Student: The target is an AAA domain-containing protein from Micrococcales: MNEPRQPDGALILISAPPGTGKSTVLPHMISLARGRAVVADIDEVLEHGTLLGVKVADRSAAAIWPAYDRLWERITSFVTRSGFDMVLFAQVLDKHPAPGAGTVIGWEIDDDVRDIRLQNRQESKATIADARLDAIALRKLLPRSSIIYTSRAETPERCADALWRAVEPHLQSK

The starting nanobody, numbered sequentially along its chain, is: QVQLVESGGGLVQAEGSLRLSCLVSGDIGSFGSLGWYRQAPGKQREFVARIFSNDVTIYADSVRGRFTISKDNSKKTLYLQMGSLQPEDTAVYYCRLRYRASYWGQGTQVTVSS

Predicted starting complex, target first:
């Protein structure tokens, strides 16, 4: 007897530059999902900043990036073809490592707030400048209606609320 | 390992044109952004142009409308077409690949004479 197959779940990306607050917001997004979607950060597969024994910040890491992309392609495909939606936090990437994303939502904060957060993490001036260029790219890549702005006054919980409200209409499972 | 090798620099007259190339060895270019930076004598290295794999481009204000960044993924080559060159464009031009880490080329000299 053949059982009806579940339709594939949706993959929704939340794209933001480094320093926007993805790790701070992630636990609140998981709580808001209440099991309706797998919520993850694209960096969660790293082991103490490494993959396959290589630090991803090191110049030698270039050899492992195809494997990194294949890993995410497999993870997202497994989740979605099992019928579950997935919400994935990602950096501003020119090519999404997980094909099949139907919806990309941008997440934006004030530039000076992001600068300060990156400075507090002791990131270089070059890294901070790169994050500003990523923010510009986000605005060029996405329509304004797909970009969620959160102000410096917002708590992580309220940021997660705003992001979840933007994600929820795109979920397949209800 | 990732290597970037710039070429195409040289001496050119003001208002002239030059095309820089950067050959990228390695596969990371399909997942990272490629860009051009420059460093004039006595100055800090500055951003010139950046291109993403979906062909979105970003330019420094000082070169917008005069320079065009492009790439050819099949040849693993990044290009910078420089037009309307002025003496202040004189610098060493560097190719950069960025994803998690930065990879820099050795640079190619561009000299614009008046």

Where does it sit?

Tutor: Against a surface of helices and loops. Its CDR3 meets target W65 and the acidic D43, D130 and D134, while CDR2 lies against target D94, A137 and K140. The structures and the verdicts on each variant all come from computation, with nothing measured.

Student: What does V56Y+Y103R do to the binder?

Tutor: V56 in CDR2 rests on target K140, and Y103 in CDR3 hydrogen-bonds to the target backbone at D58, R59 and A62. Predicted affinity falls sharply, and no reliable pose emerges. Arginine may be unwelcome beside target R59, but either edit could be responsible.

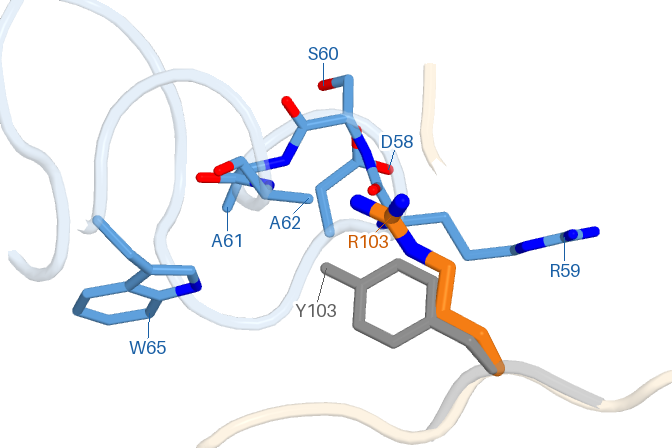
Y103R, placed in the earlier pose near target D58, R59 and A62, with the old side chain gray, the new one orange and target residues blue. Only one of the repeated predictions is pictured each time, with dashes for its possible hydrogen bonds; the discussion ignores those that don't recur across predictions.

Student: And I28V+V56I?

Tutor: I28 in CDR1 grazes target W65, and binder V56 leans on target K140. Predicted binding is unchanged. V28 meets target A62 and I56 adds target L141, so these similar hydrophobic side chains seem interchangeable. We keep the starting design.

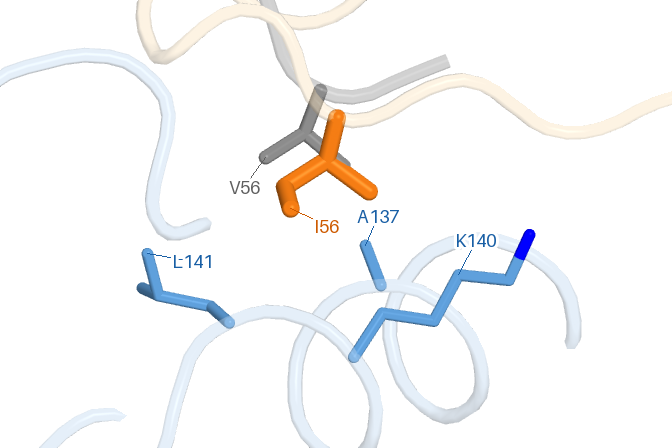
V56I beside target A137, K140 and L141.

Student: What about D27S?

Tutor: This CDR1 aspartate only brushes target P66. The edit is predicted to be tolerated. Serine is just as peripheral, and binder Y103 loses its hydrogen bond to target R59 at no evident cost.

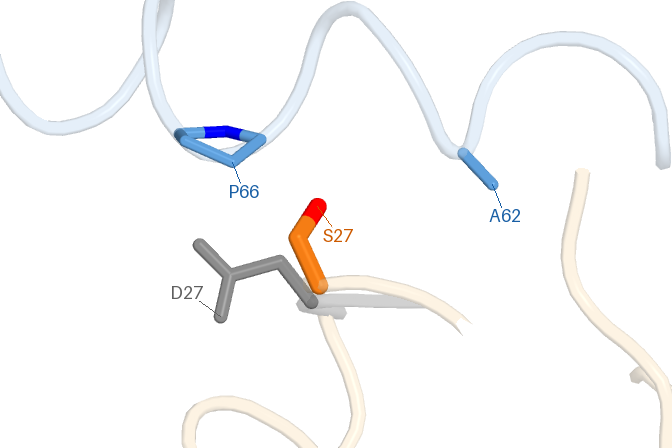
D27S near target A62 and P66.

Student: How does R100A fare?

Tutor: R100 in CDR3 forms a salt bridge with target D43 and lies against target V56 and W65. Predicted affinity holds steady. Alanine retains only the W65 contact, so the bridge appears dispensable here, perhaps because pairing charges barely repays the cost of stripping away their water.

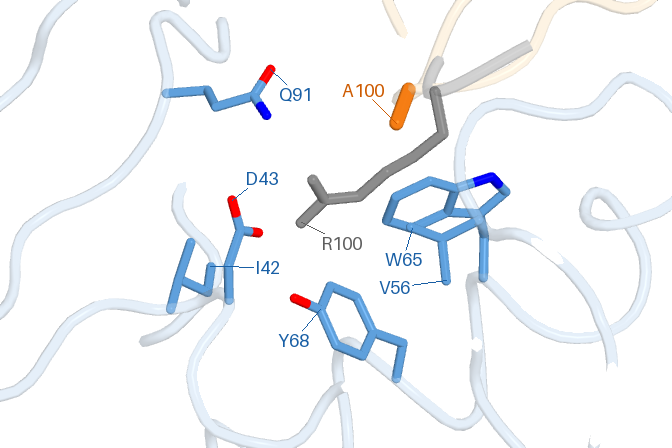
R100A among target D43, V56 and W65.

Student: What happens with F31W+I58W?

Tutor: F31 in CDR1 contacts target D69 and K95, while I58 in CDR2 sits on target I136, A137 and K140. Predicted binding is reduced. W31 hardly reaches target D94, and W58 trades I136 and A137 for L141, staying on K140. The larger rings may fit poorly, though we cannot separate their effects.

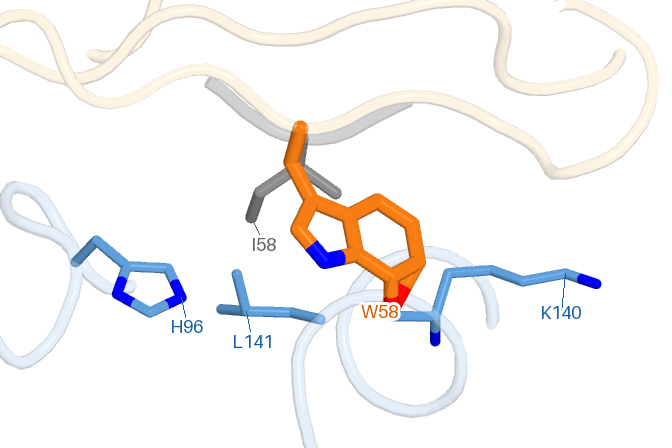
I58W near target H96, K140 and L141, with the old binder overlaid on the new pose.

Student: And I58V alone?

Tutor: It trims the side chain lying on target I136, A137 and K140. Predicted affinity stays about level. Valine holds only I136, which suggests that a small branched residue suffices.

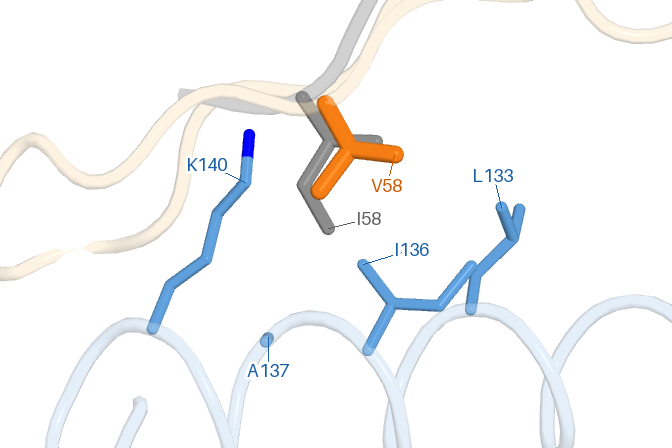
I58V facing target L133, I136, A137 and K140.

Student: What of S53R+I58F?

Tutor: S53 in CDR2 hydrogen-bonds with target D94, and I58 still covers the helix around target A137. The pair is predicted to be damaging. R53 makes salt bridges to target E73 and D94, and F58 moves toward target L141, but the pose shifts and binder R50 loses its bridge to target D134. New charge pairs may not make up for displaced contacts. Both variants with a ring at 58 suffer, although each carries another edit.

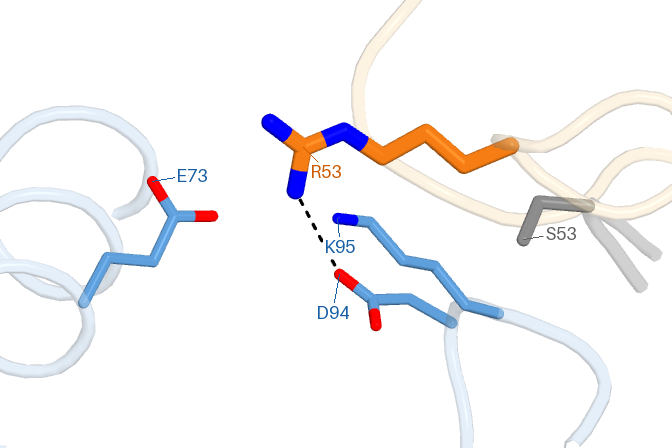
S53R with target E73, D94 and K95.

Student: How about S30K+T57S?

Tutor: S30 in CDR1 skims target D94 and K95, and the backbone of T57 in CDR2 hydrogen-bonds to target K140. Predicted affinity rises, making this the best design so far. K30 scarcely meets the target and S57 has no stable contact, but binder F31 gains a backbone hydrogen bond with target K95, and binder R100 reaches target Q91. The benefit may be indirect, and neither edit can claim it alone.

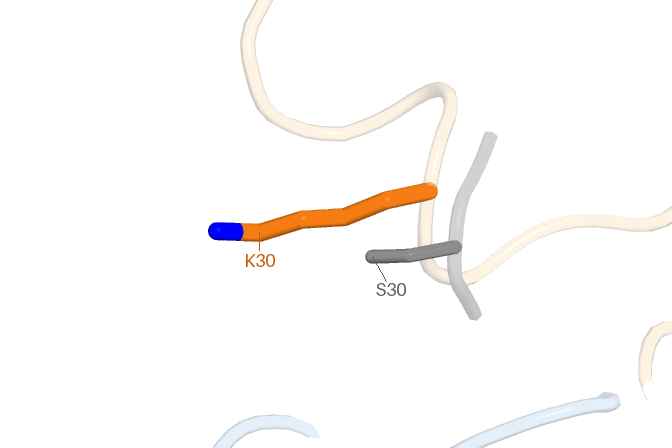
S30K, with the old binder overlaid on the new pose and no target residue near enough to show.

Student: From there, what does F52E+S53N do?

Tutor: F52 in CDR2 lies against target D94, A137, K140 and L141, while S53 hydrogen-bonds with D94. Predicted binding is greatly reduced, with no trustworthy pose. Replacing a ring with a negative charge near target D94 is a plausible cause, but S53N may contribute.

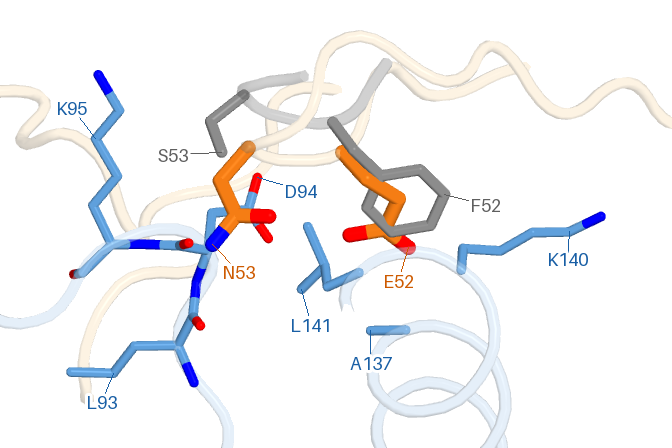
F52E+S53N, placed in the earlier pose near target D94, A137, K140 and L141.

Student: And Y99K?

Tutor: Y99 in CDR3 hydrogen-bonds to target D69 and touches target L93. The edit is predicted to be advantageous, and we carry it forward. Lysine lies along target W65 and forms a salt bridge with D69, so its hydrocarbon stem and charged tip probably both suit this spot. The pose also shifts, letting binder R50 pair with target D130.

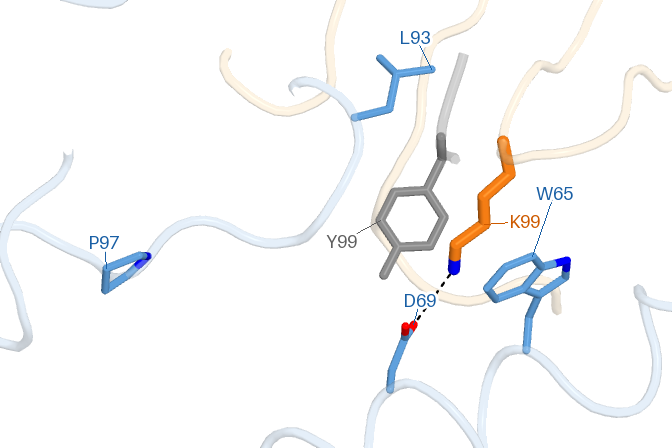
Y99K beside target W65, D69 and L93.

Student: What about F31N?

Tutor: Binder F31 now rests on target K95. Predicted binding is essentially unchanged. Asparagine hydrogen-bonds to the backbone of target D94, while binder R50 loses its D130 bridge. Gains and losses may cancel, and F31 stays.

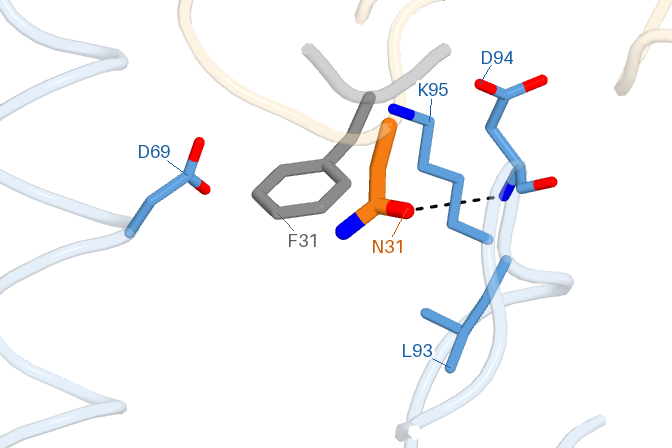
F31N near target L93, D94 and K95.

Student: What does G29H bring?

Tutor: G29 in CDR1 lightly touches target P66 and D69. Histidine is predicted to be tolerated, without advantage, so we leave it out. It makes no lasting target contact, which probably explains the lack of effect.

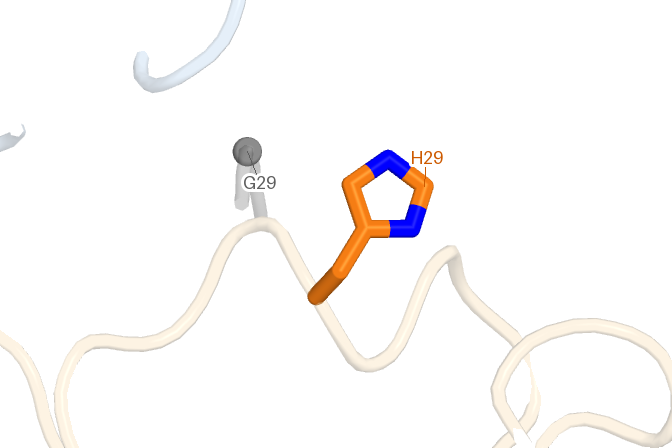
G29H, with the old binder overlaid on the new pose and no target residue within drawing range.

Student: And G32M?

Tutor: G32, also in CDR1, just grazes target L93. Predicted affinity falls. Methionine only skims target Q91, V92, D94 and D134, while binder R98 loses contact with L93 and binder R100 with Q91. The added bulk may crowd CDR3 away from the surface.

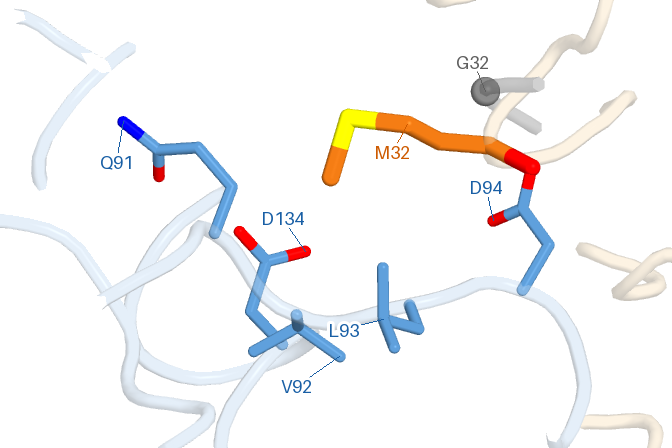
G32M among target Q91, V92, L93, D94 and D134.

Student: What happens with R98L+R100Y?

Tutor: These CDR3 arginines form salt bridges, R98 with target D130 and D134, and R100 now with target D43 and D94. The pair is predicted to be severely damaging. The pose shifts and L98 finds no steady partner, although Y100 lies against target W65 and Y68 and hydrogen-bonds to D69. Since R100A was tolerated earlier, losing R98 is the likelier cause, but tyrosine's bulk or the combined loss of charge could also matter.

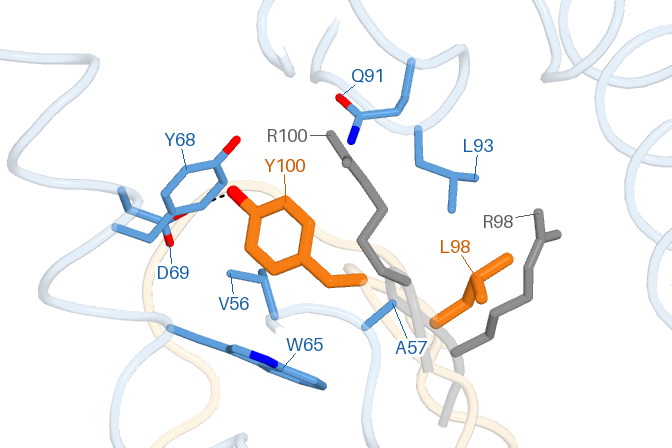
R98L+R100Y near target W65, Y68, D69 and L93.

Student: How does F52Y fare?

Tutor: Binder F52 currently sits on target L93 and A137. Predicted binding is improved, and this becomes the best design so far. Tyrosine keeps those contacts, adds target V92, and hydrogen-bonds to target D134 and the backbone of L133 and D134. The hydroxyl likely finds polar partners while the ring preserves the hydrophobic fit.

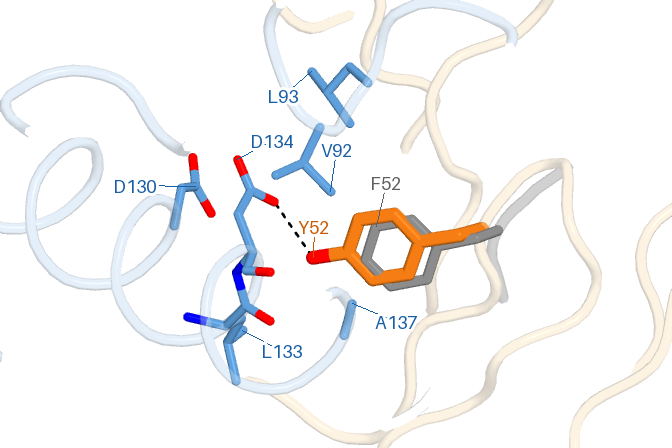
F52Y with target V92, L93, L133, D134 and A137.

Student: And G29H+S57T?

Tutor: Binder G29 still brushes target P66 and D69, and the backbone of binder S57 by now hydrogen-bonds to target K140. Predicted affinity rises, so both edits are kept. H29 has no stable contact and T57 makes the same backbone bond, so their contacts leave the gain unexplained. G29H alone was neutral in an earlier design, which is not enough to credit threonine.

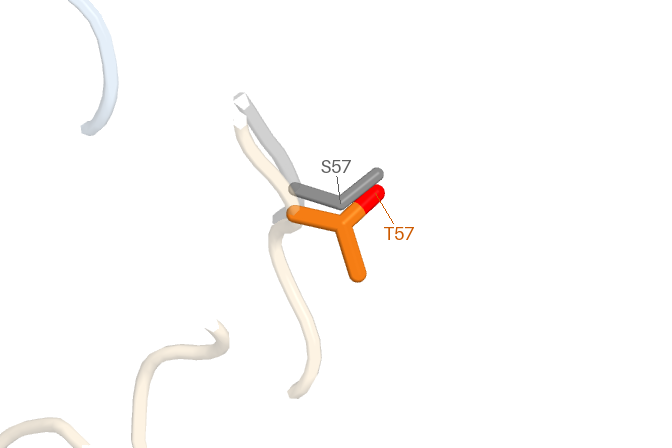
S57T, with no target residue close enough to appear.

Student: Which design comes out best overall?

Tutor: That last variant, which has a confidently modelled interface and far better predicted binding than the start. It carries G29H+S30K+F52Y+Y99K, with T57 restored: QVQLVESGGGLVQAEGSLRLSCLVSGDIHKFGSLGWYRQAPGKQREFVARIYSNDVTIYADSVRGRFTISKDNSKKTLYLQMGSLQPEDTAVYYCRLRKRASYWGQGTQVTVSS

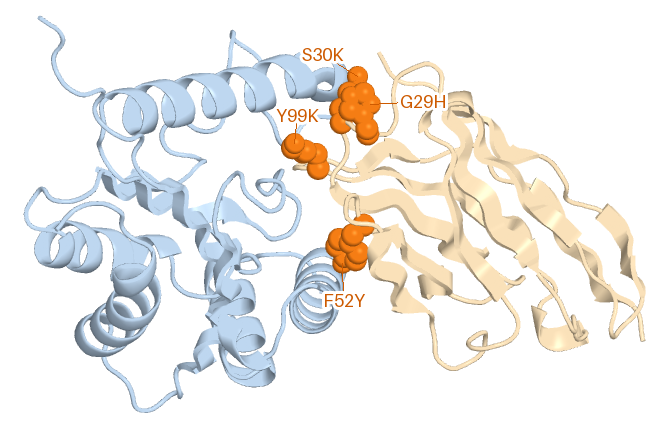
The final complex, with the target pale blue, the binder pale orange and side chains that differ from the start as orange spheres.

Student: So what does this target want from a binder?

Tutor: The predictions favor positive side chains facing its acidic residues: lysine at binder 99 for target D69, and arginines at 50, 96 and 98 around target D130 and D134, though those arginines are never edited singly. They also favor tyrosine at 52, combining packing near target L93 and A137 with hydrogen bonds at D134. These two single edits, at 99 and 52, give the clearest evidence.

Branched hydrophobic residues suit binder 56 and 58, along the target helix carrying I136 and K140, and Y103 is worth retaining against target R59 and A62. Binder positions 27 to 29 and 31 allow some variation, and 100 accepts alanine in the starting design.

The predictions argue against methionine's bulk at binder 32. Less certainly, since the edits come in pairs, they discourage rings at 58, an acid at 52, and removing both arginines at 98 and 100.